Engineer: A tryptophan sits on a helix in the site of this target, an anti-anti-sigma factor from Catenuloplanes.

The target sequence is MEIEIRDRFDQHTIAGVADVLDGAQAIRPHRLVLDLAGCTTIDASAVDLLLATHRRVWHDGGRLILRRPSCRVHRLLALAHIADVIEVELAAEPAVAVSGRAGPDGETQ

The starting minibinder, 81 residues long, is MFASSSDIFLRLFADDPDYAVDVSARQAERVRRRLPGASPEVRELERAIERLQKSGRSNEEAIEELLSSFRRLMDVAARQQ

The predicted pose of the binder on its target:
């Protein structure tokens, strides 16, 4: 399941985002992807919600993945230590990847 | 922009020791593979995990020790390039 977060992810939008995430978690997905490519900023309330979501998905046996954060958002996630706890994917397709594939044209997607 | 990530982890670790153990164990393994020079901090965190598991998951002292060890490991990892 993939949910797109656009624009602000902060105290002004947190209730709406939380409602969407509650709905997504209710189906107990094995994999919940939050696409942050359109997300311009995060604050402490977003960090709280991300950790609460990560914990709930973990209890259901699933994985929470944050995808394509901007440089600014990725730095904010790192300062809050979220990138150390919650899996972050940058633009690459995660389906089948072979680390260390040789060759100048080799892709892991 | 962020107040402190340790306040968030304290709330989660105190309310959910099973989650706290899993998060801490994953972080210890991640740092061990990426930053071999942080071995003392990794061992400290691993010991704190064991103490919490042995002493019962509602043991407040063991939870605080786990959080302290987790925070120190995060600080070391943040300083390593």
């Amino acid at each position: 399941m993939e949910i797109e977060i656009r624009d602000r992810f902060d105290q002004h939008t947190i209730a709406g985002v939380a409602d969407v995430l509650d709905g997504a978690q209710a189906i107990r997905p094995h994999r919940l992807v939050l696409d942050l490519a359109g997300c311009t900023t995060i604050d402490a309330s977003a960090v709280d919600l991300l950790l609460a979501t990560h914990r709930r998905v973990w209890h259901d046996g699933g994985r929470l993945i944050l995808r394509r954060p901007s440089c600014r958002v990725h730095r904010l996630l790192a300062l809050a230590h979220i990138a150390d706890v919650i899996e972050v994917e940058l633009a690459a397709e995660p389906a089948v990847a072979v680390s260390g594939r040789a060759g100048p044209d080799g892709e892991t997607q | 922009m962020f107040a402190s990530s340790s306040d968030i982890f304290l709330r989660l670790f105190a309310d959910d020791p099973d989650y706290a153990v899993d998060v801490s164990a994953r972080q210890a393994e991640r740092v061990r593979r990426r930053l071999p020079g942080a071995s003392p901090e990794v061992r400290e965190l691993e010991r704190a995990i064991e103490r919490l598991q042995k002493s019962g998951r509602s043991n407040e002292e063991a939870i605080e020790e786990l959080l302290s060890s987790f925070r120190r490991l995060m600080d070391v990892a943040a300083r390593q390039q």

How does the binder meet that tryptophan?

Analyst: Its second helix lies against it, at target W58, while its first helix covers target V47 and L51. Every structure and binding effect here is computed rather than measured.

Engineer: The first trial is Q27R, in the binder's second helix. What happens?

Analyst: It is predicted to weaken binding. Q27 rests against target D84, so arginine might seem a natural partner for that acid, but the variant has no reliable pose to show such a pairing. The starting design stays.

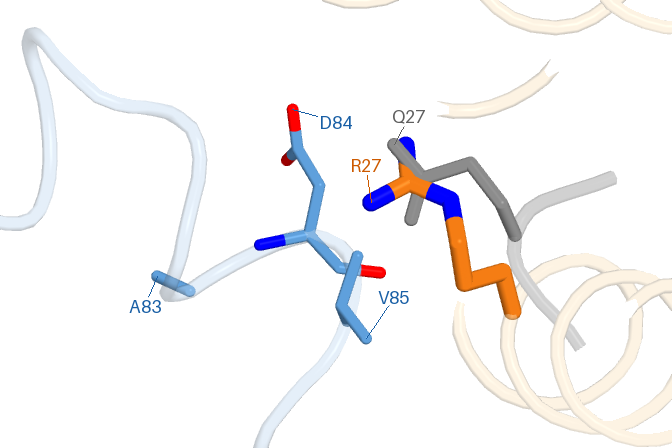
Q27R near target A83, D84 and V85, with the old side chain gray, the new one orange and target residues blue. Each close-up shows one of several predicted models, with close polar atoms joined by dashes; the discussion ignores those that don't recur across predictions.

Engineer: What about D16G/D22P, in the loop after the first helix and within the second?

Analyst: The predicted effect is negative. D16 forms a salt bridge with target R55 and a hydrogen bond to H59, while D22 hydrogen-bonds to target W58. The variant's placement is uncertain. Glycine removes a side chain and proline tends to disrupt helices, so either could be responsible.

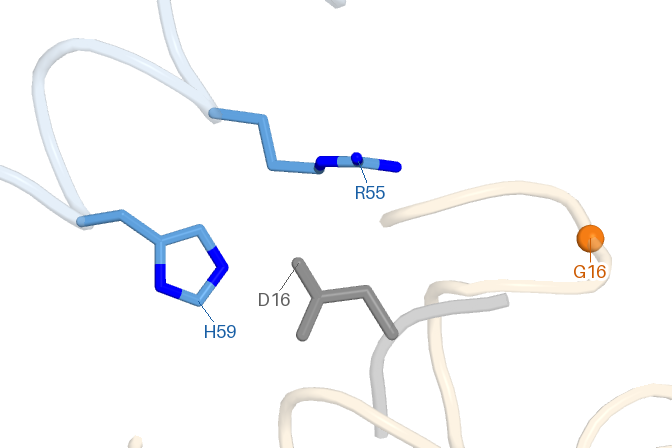
D16G beside target R55 and H59, with the variant laid onto the earlier design's pose.

Engineer: And Q27Y?

Analyst: That is predicted to strengthen binding greatly. Tyrosine keeps the contact with target D84 and extends to V85, probably giving that nonpolar side chain broader cover. Binder F9 gains target I82 and binder R34 pairs with D84, although binder I8 and R11 lose target V47 and D48. This becomes the best design so far.

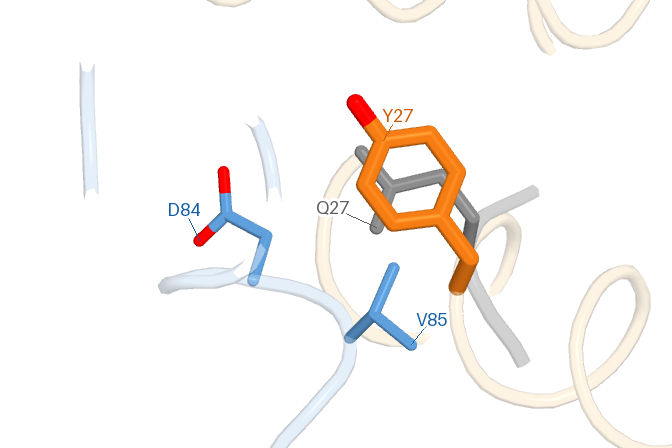
Q27Y with target D84 and V85.

Engineer: How does Y19E fare, early in the second helix?

Analyst: It is predicted to be very harmful. Y19 hydrogen-bonds to target H54 and nestles against H54, R55 and W58. Glutamate yields no dependable pose, and I infer that a charge near R55 cannot replace the ring's broad surface.

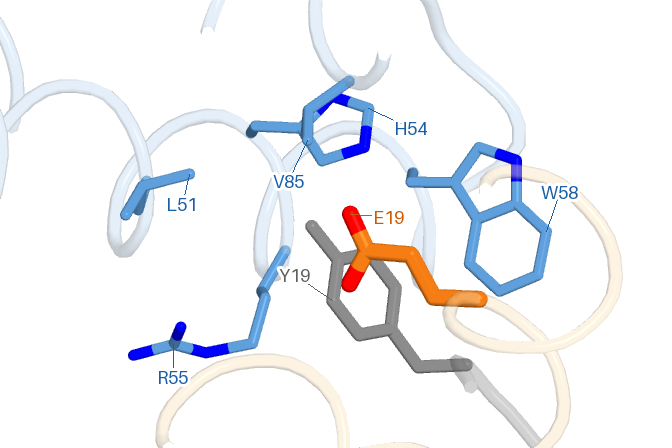
Y19E among target L51, H54, R55, W58 and V85.

Engineer: What does F2M/Y19I do?

Analyst: The predicted effect is strongly negative. F2, in the binder's opening loop, lies on target V47, L76 and A80. Both replacements are hydrophobic, but neither is aromatic, and isoleucine cannot make Y19's hydrogen bond. With no trustworthy pose and both changed together, the blame cannot be divided.

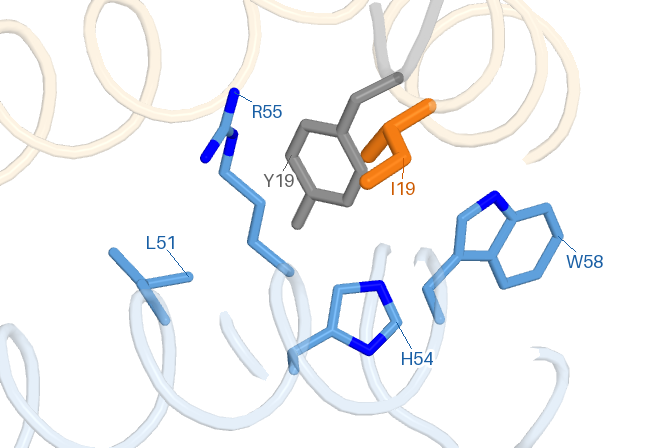
Y19I beside target L51, H54, R55 and W58.

Engineer: What comes of D22Y?

Analyst: Predicted binding strengthens by a large margin. Aspartate's hydrogen bond to target W58 gives way to a ring lying against both W58 and H54, which plausibly suits those flat side chains better. Binder R26 gains a hydrogen bond to the backbone of target V85, and the I8 and R11 contacts return. The best design so far now carries Q27Y/D22Y.

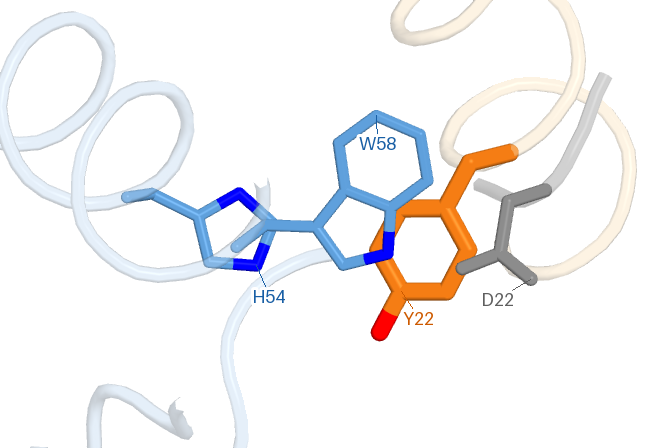
D22Y against target H54 and W58.

Engineer: Back in the loop, how about D16L?

Analyst: It is predicted to weaken binding sharply. Leucine touches target R55, W58 and H59, but gives up the salt bridge to R55 and the hydrogen bond to H59. Binder L12 picks up R55, while I8 and R11 lose their hold on target V47 and D48. Nonpolar bulk seems a poor substitute for a matched charge here.

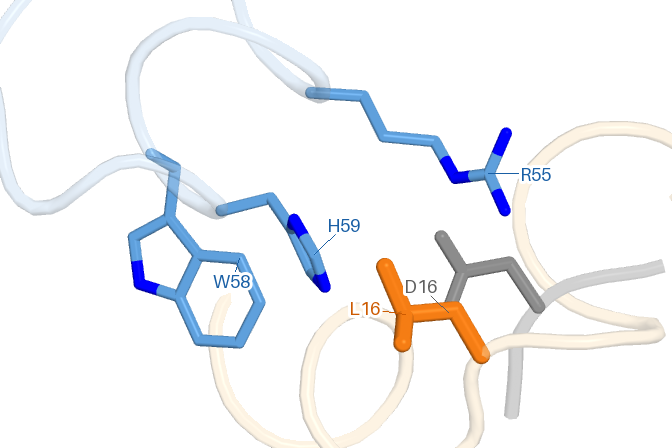
D16L with target R55, W58 and H59.

Engineer: And R30N, farther along the second helix?

Analyst: It is predicted to be harmless, with no clear gain. Arginine leans on target D84; asparagine does too, and adds a hydrogen bond to its backbone. The positive charge appears dispensable, but the best design so far keeps R30.

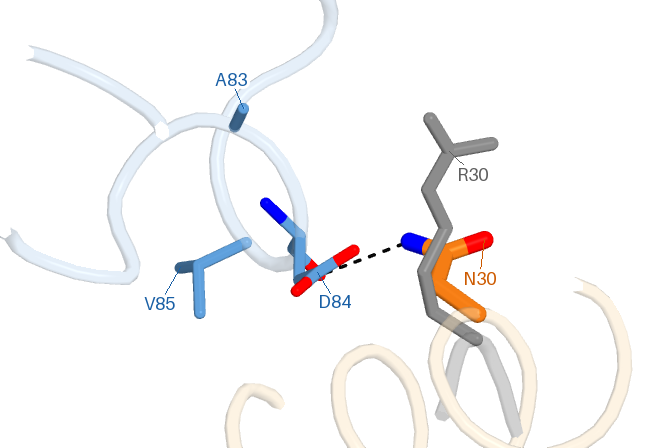
R30N near target A83, D84 and V85.

Engineer: What is the result for Y27N?

Analyst: A large negative effect is predicted. In the best design so far, Y27 hydrogen-bonds to target H81 as well as covering D84 and V85. Asparagine is probably too short to do both, though its pose is unresolved. Tyrosine also outperforms glutamine and arginine here, suggesting that the ring matters.

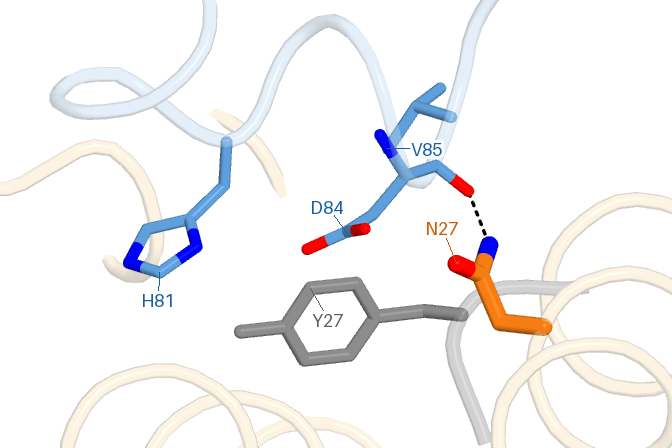
Y27N beside target H81, D84 and V85.

Engineer: How does D18A/Y22D turn out, both in the second helix?

Analyst: The pair is predicted to be very harmful. A18 only grazes target W58, where D18 makes firm contact. D22 restores its hydrogen bond to W58 but loses H54, and binder R26 lets go of target V85. Undoing the large gain from D22Y probably explains much of this, leaving alanine's share unknown.

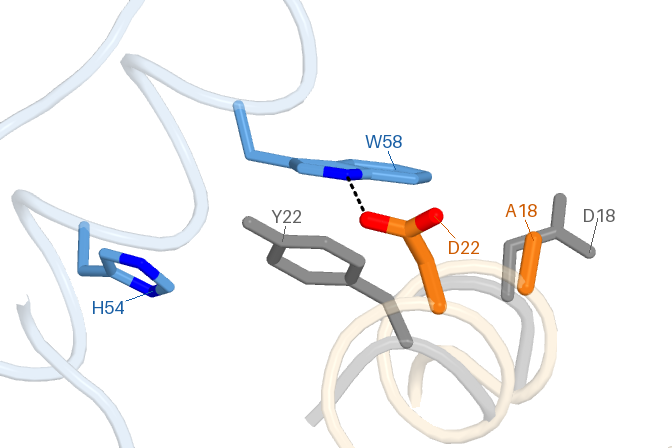
Y22D and D18A with target H54 and W58.

Engineer: What about F9Y/R30K, in the first and second helices?

Analyst: The predicted effect is neutral. Y9 keeps phenylalanine's contacts with target L51, H81 and V85, and trades packing on I82 for hydrogen bonds to the backbone of A80, H81 and I82. K30 still touches target D84, while binder Y27 loses V85. Burying a hydroxyl costs it its bonds to water, which may offset the new ones. Neither mutation is kept.

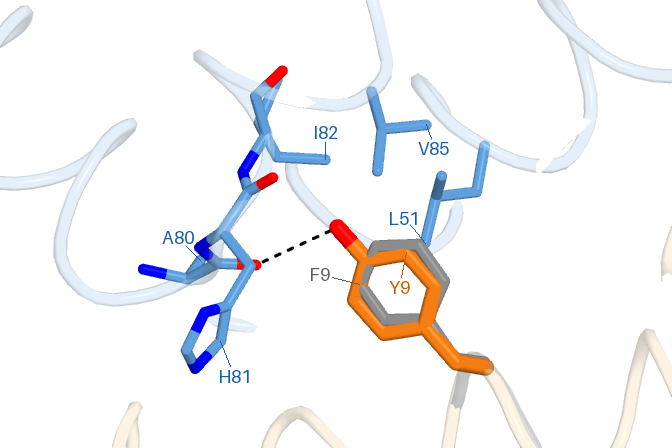
F9Y among target L51, A80, H81, I82 and V85.

Engineer: And M74E, in the binder's fourth helix?

Analyst: It is predicted to weaken binding severely. Methionine presses against target H81, whereas glutamate hardly reaches it. Binder F9 and Y27 also lose H81, and F9 loses target I82. Methionine may help organize this cluster in a way that a charged side chain cannot.

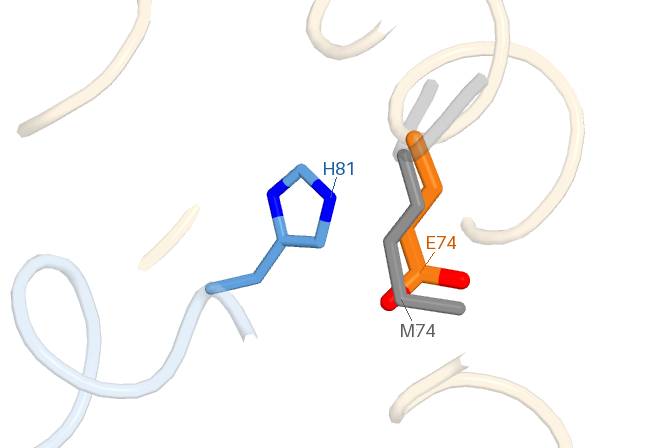
M74E beside target H81.

Engineer: What does R11K/R30M give?

Analyst: The pair is predicted to be harmful. On the first helix, R11 has a salt bridge to target D48, but lysine finds no lasting partner. M30 retains target D84, and binder I8 loses target V47. Since position 30 tolerates other changes, I suspect the lost bridge, though no trial isolates R11K.

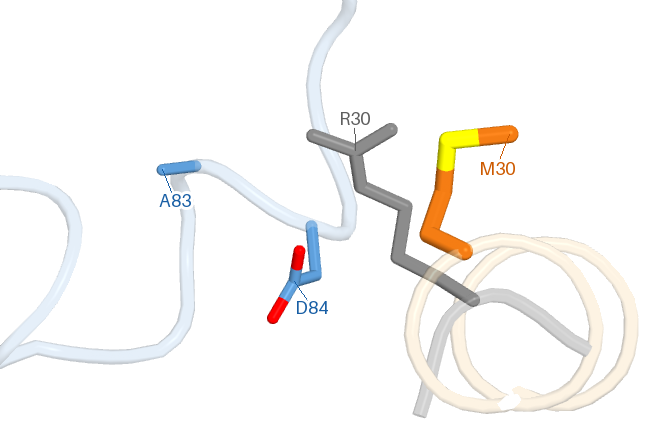
R30M near target A83 and D84.

Engineer: How about S69A, in the fourth helix?

Analyst: The predicted effect is negative. Neither serine nor alanine touches the target consistently. Binder I8 loses target V47, but that also happens with Q27Y, so the contacts do not explain this result.

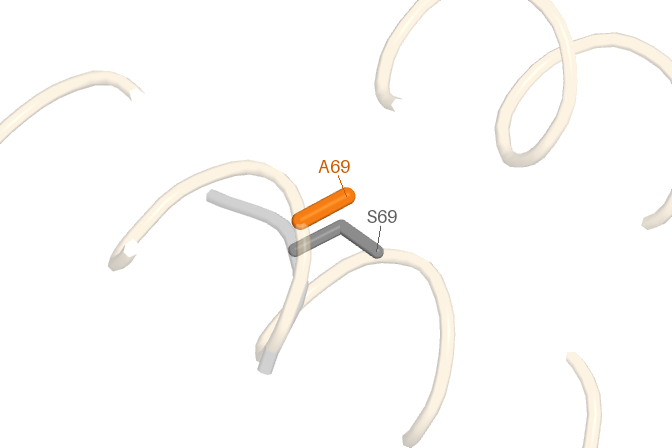
S69A, with no target residue close enough to draw.

Engineer: And R26K/Q81Y, in the second helix and at the binder's tail?

Analyst: Together they are predicted to weaken binding. K26 preserves the hydrogen bond to the backbone of target V85. Binder Y81 settles on target A78 and L79, which glutamine only brushes, and bonds to the A78 backbone. However, binder F9 loses target I82 and binder Y22 loses target H54. Those losses may outweigh the gain at the tail.

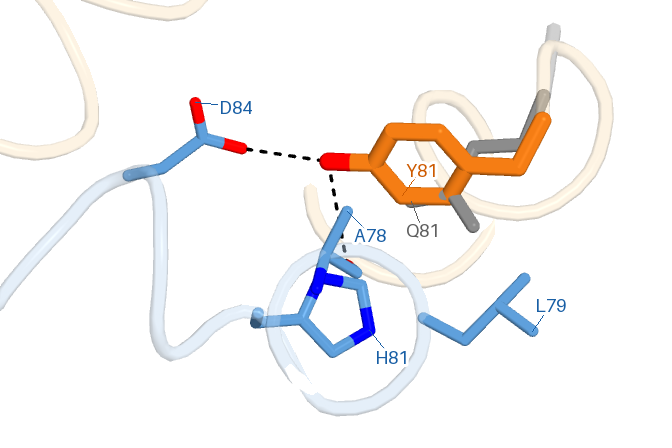
Q81Y with target A78, L79, H81 and D84.

Engineer: What happens with M1S/S5V, in the opening loop and first helix?

Analyst: That combination is predicted to be helpful. S1 skims target A44, where methionine has no stable contact. V5 keeps serine's contact with target A80 and adds V47, a sensible match for a nonpolar patch. Binder Y27 now also packs against target H81, although binder I8 loses target V47 and F9 loses I82. Valine looks the likelier contributor, but it is not tested alone. Both join the best design so far.

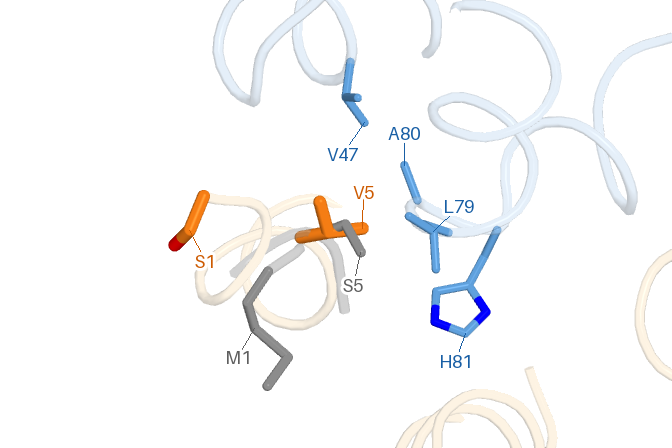
S5V and M1S, with target V47, L79, A80 and H81.

Engineer: What about V5L?

Analyst: Binding is predicted to weaken. Leucine touches the same target V47 and A80, but binder F2 loses target I42 and A44. The larger side chain may nudge its neighbor out of place, so valine stays.

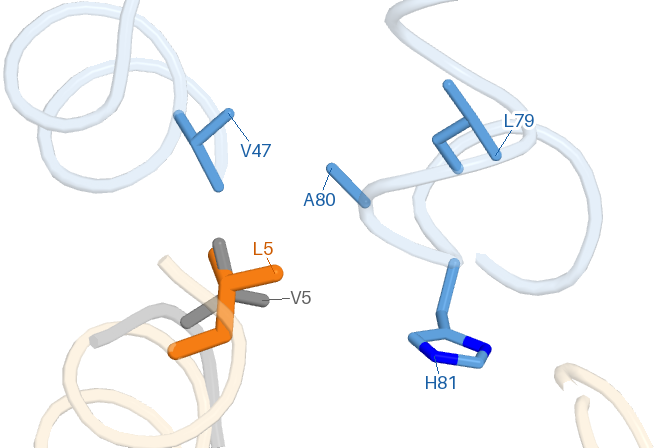
V5L near target V47, L79, A80 and H81.

Engineer: And M74S?

Analyst: Its predicted effect is negative. Serine replaces methionine's packing on target H81 with hydrogen bonds to H81 and D84, and binder R30 bonds to the D84 backbone. Yet binder D18 loses target W58, Y22 loses H54, and Y27 loses its hydrogen bond to H81. As with glutamate, a polar group seems unable to replace methionine's nonpolar bulk.

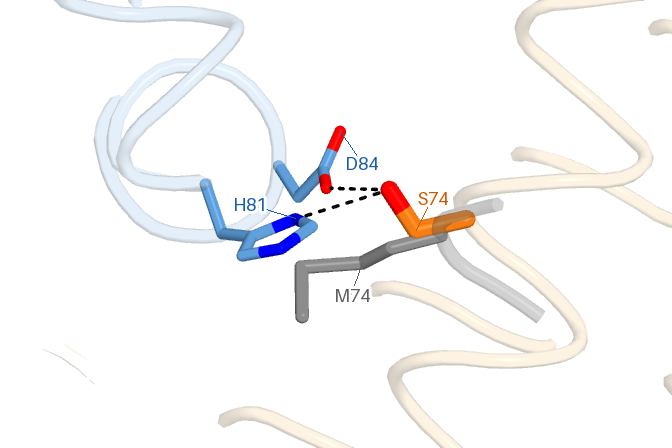
M74S with target H81 and D84, with the old binder laid onto the new pose.

Engineer: Which design is best overall?

Analyst: The one carrying M1S/S5V/D22Y/Q27Y. It is predicted to bind far better than the start, with a confidently modelled interface.

Its sequence is SFASVSDIFLRLFADDPDYAVYVSARYAERVRRRLPGASPEVRELERAIERLQKSGRSNEEAIEELLSSFRRLMDVAARQQ

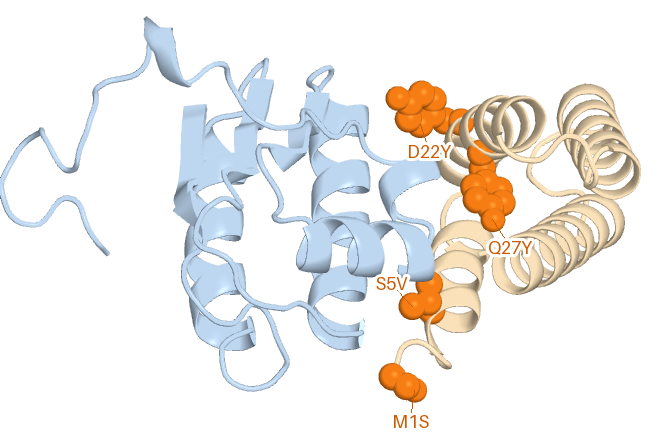
The final complex, with the target pale blue, the binder pale orange and side chains that differ from the start as orange spheres.

Engineer: So what does this target want from a binder?

Analyst: The predictions favor tyrosines at binder positions 19 and 22 against target H54 and W58, and another at 27 across target H81, D84 and V85. They favor aspartate at 16 for target R55 and H59, and methionine at 74 against target H81. Binder F2, V5 and F9 cover the nonpolar surface around target V47, L51 and A80, with valine preferred over leucine at 5. The case for F2 and R11 is less certain, since each changes only alongside another mutation, while position 30 appears tolerant.

The predictions argue against trading those tyrosines for smaller or charged residues, removing the charge at 16, or making 74 polar. Extra hydrogen bonds bring no predicted gain in the variants that lose packing around target H81, I82 and V85.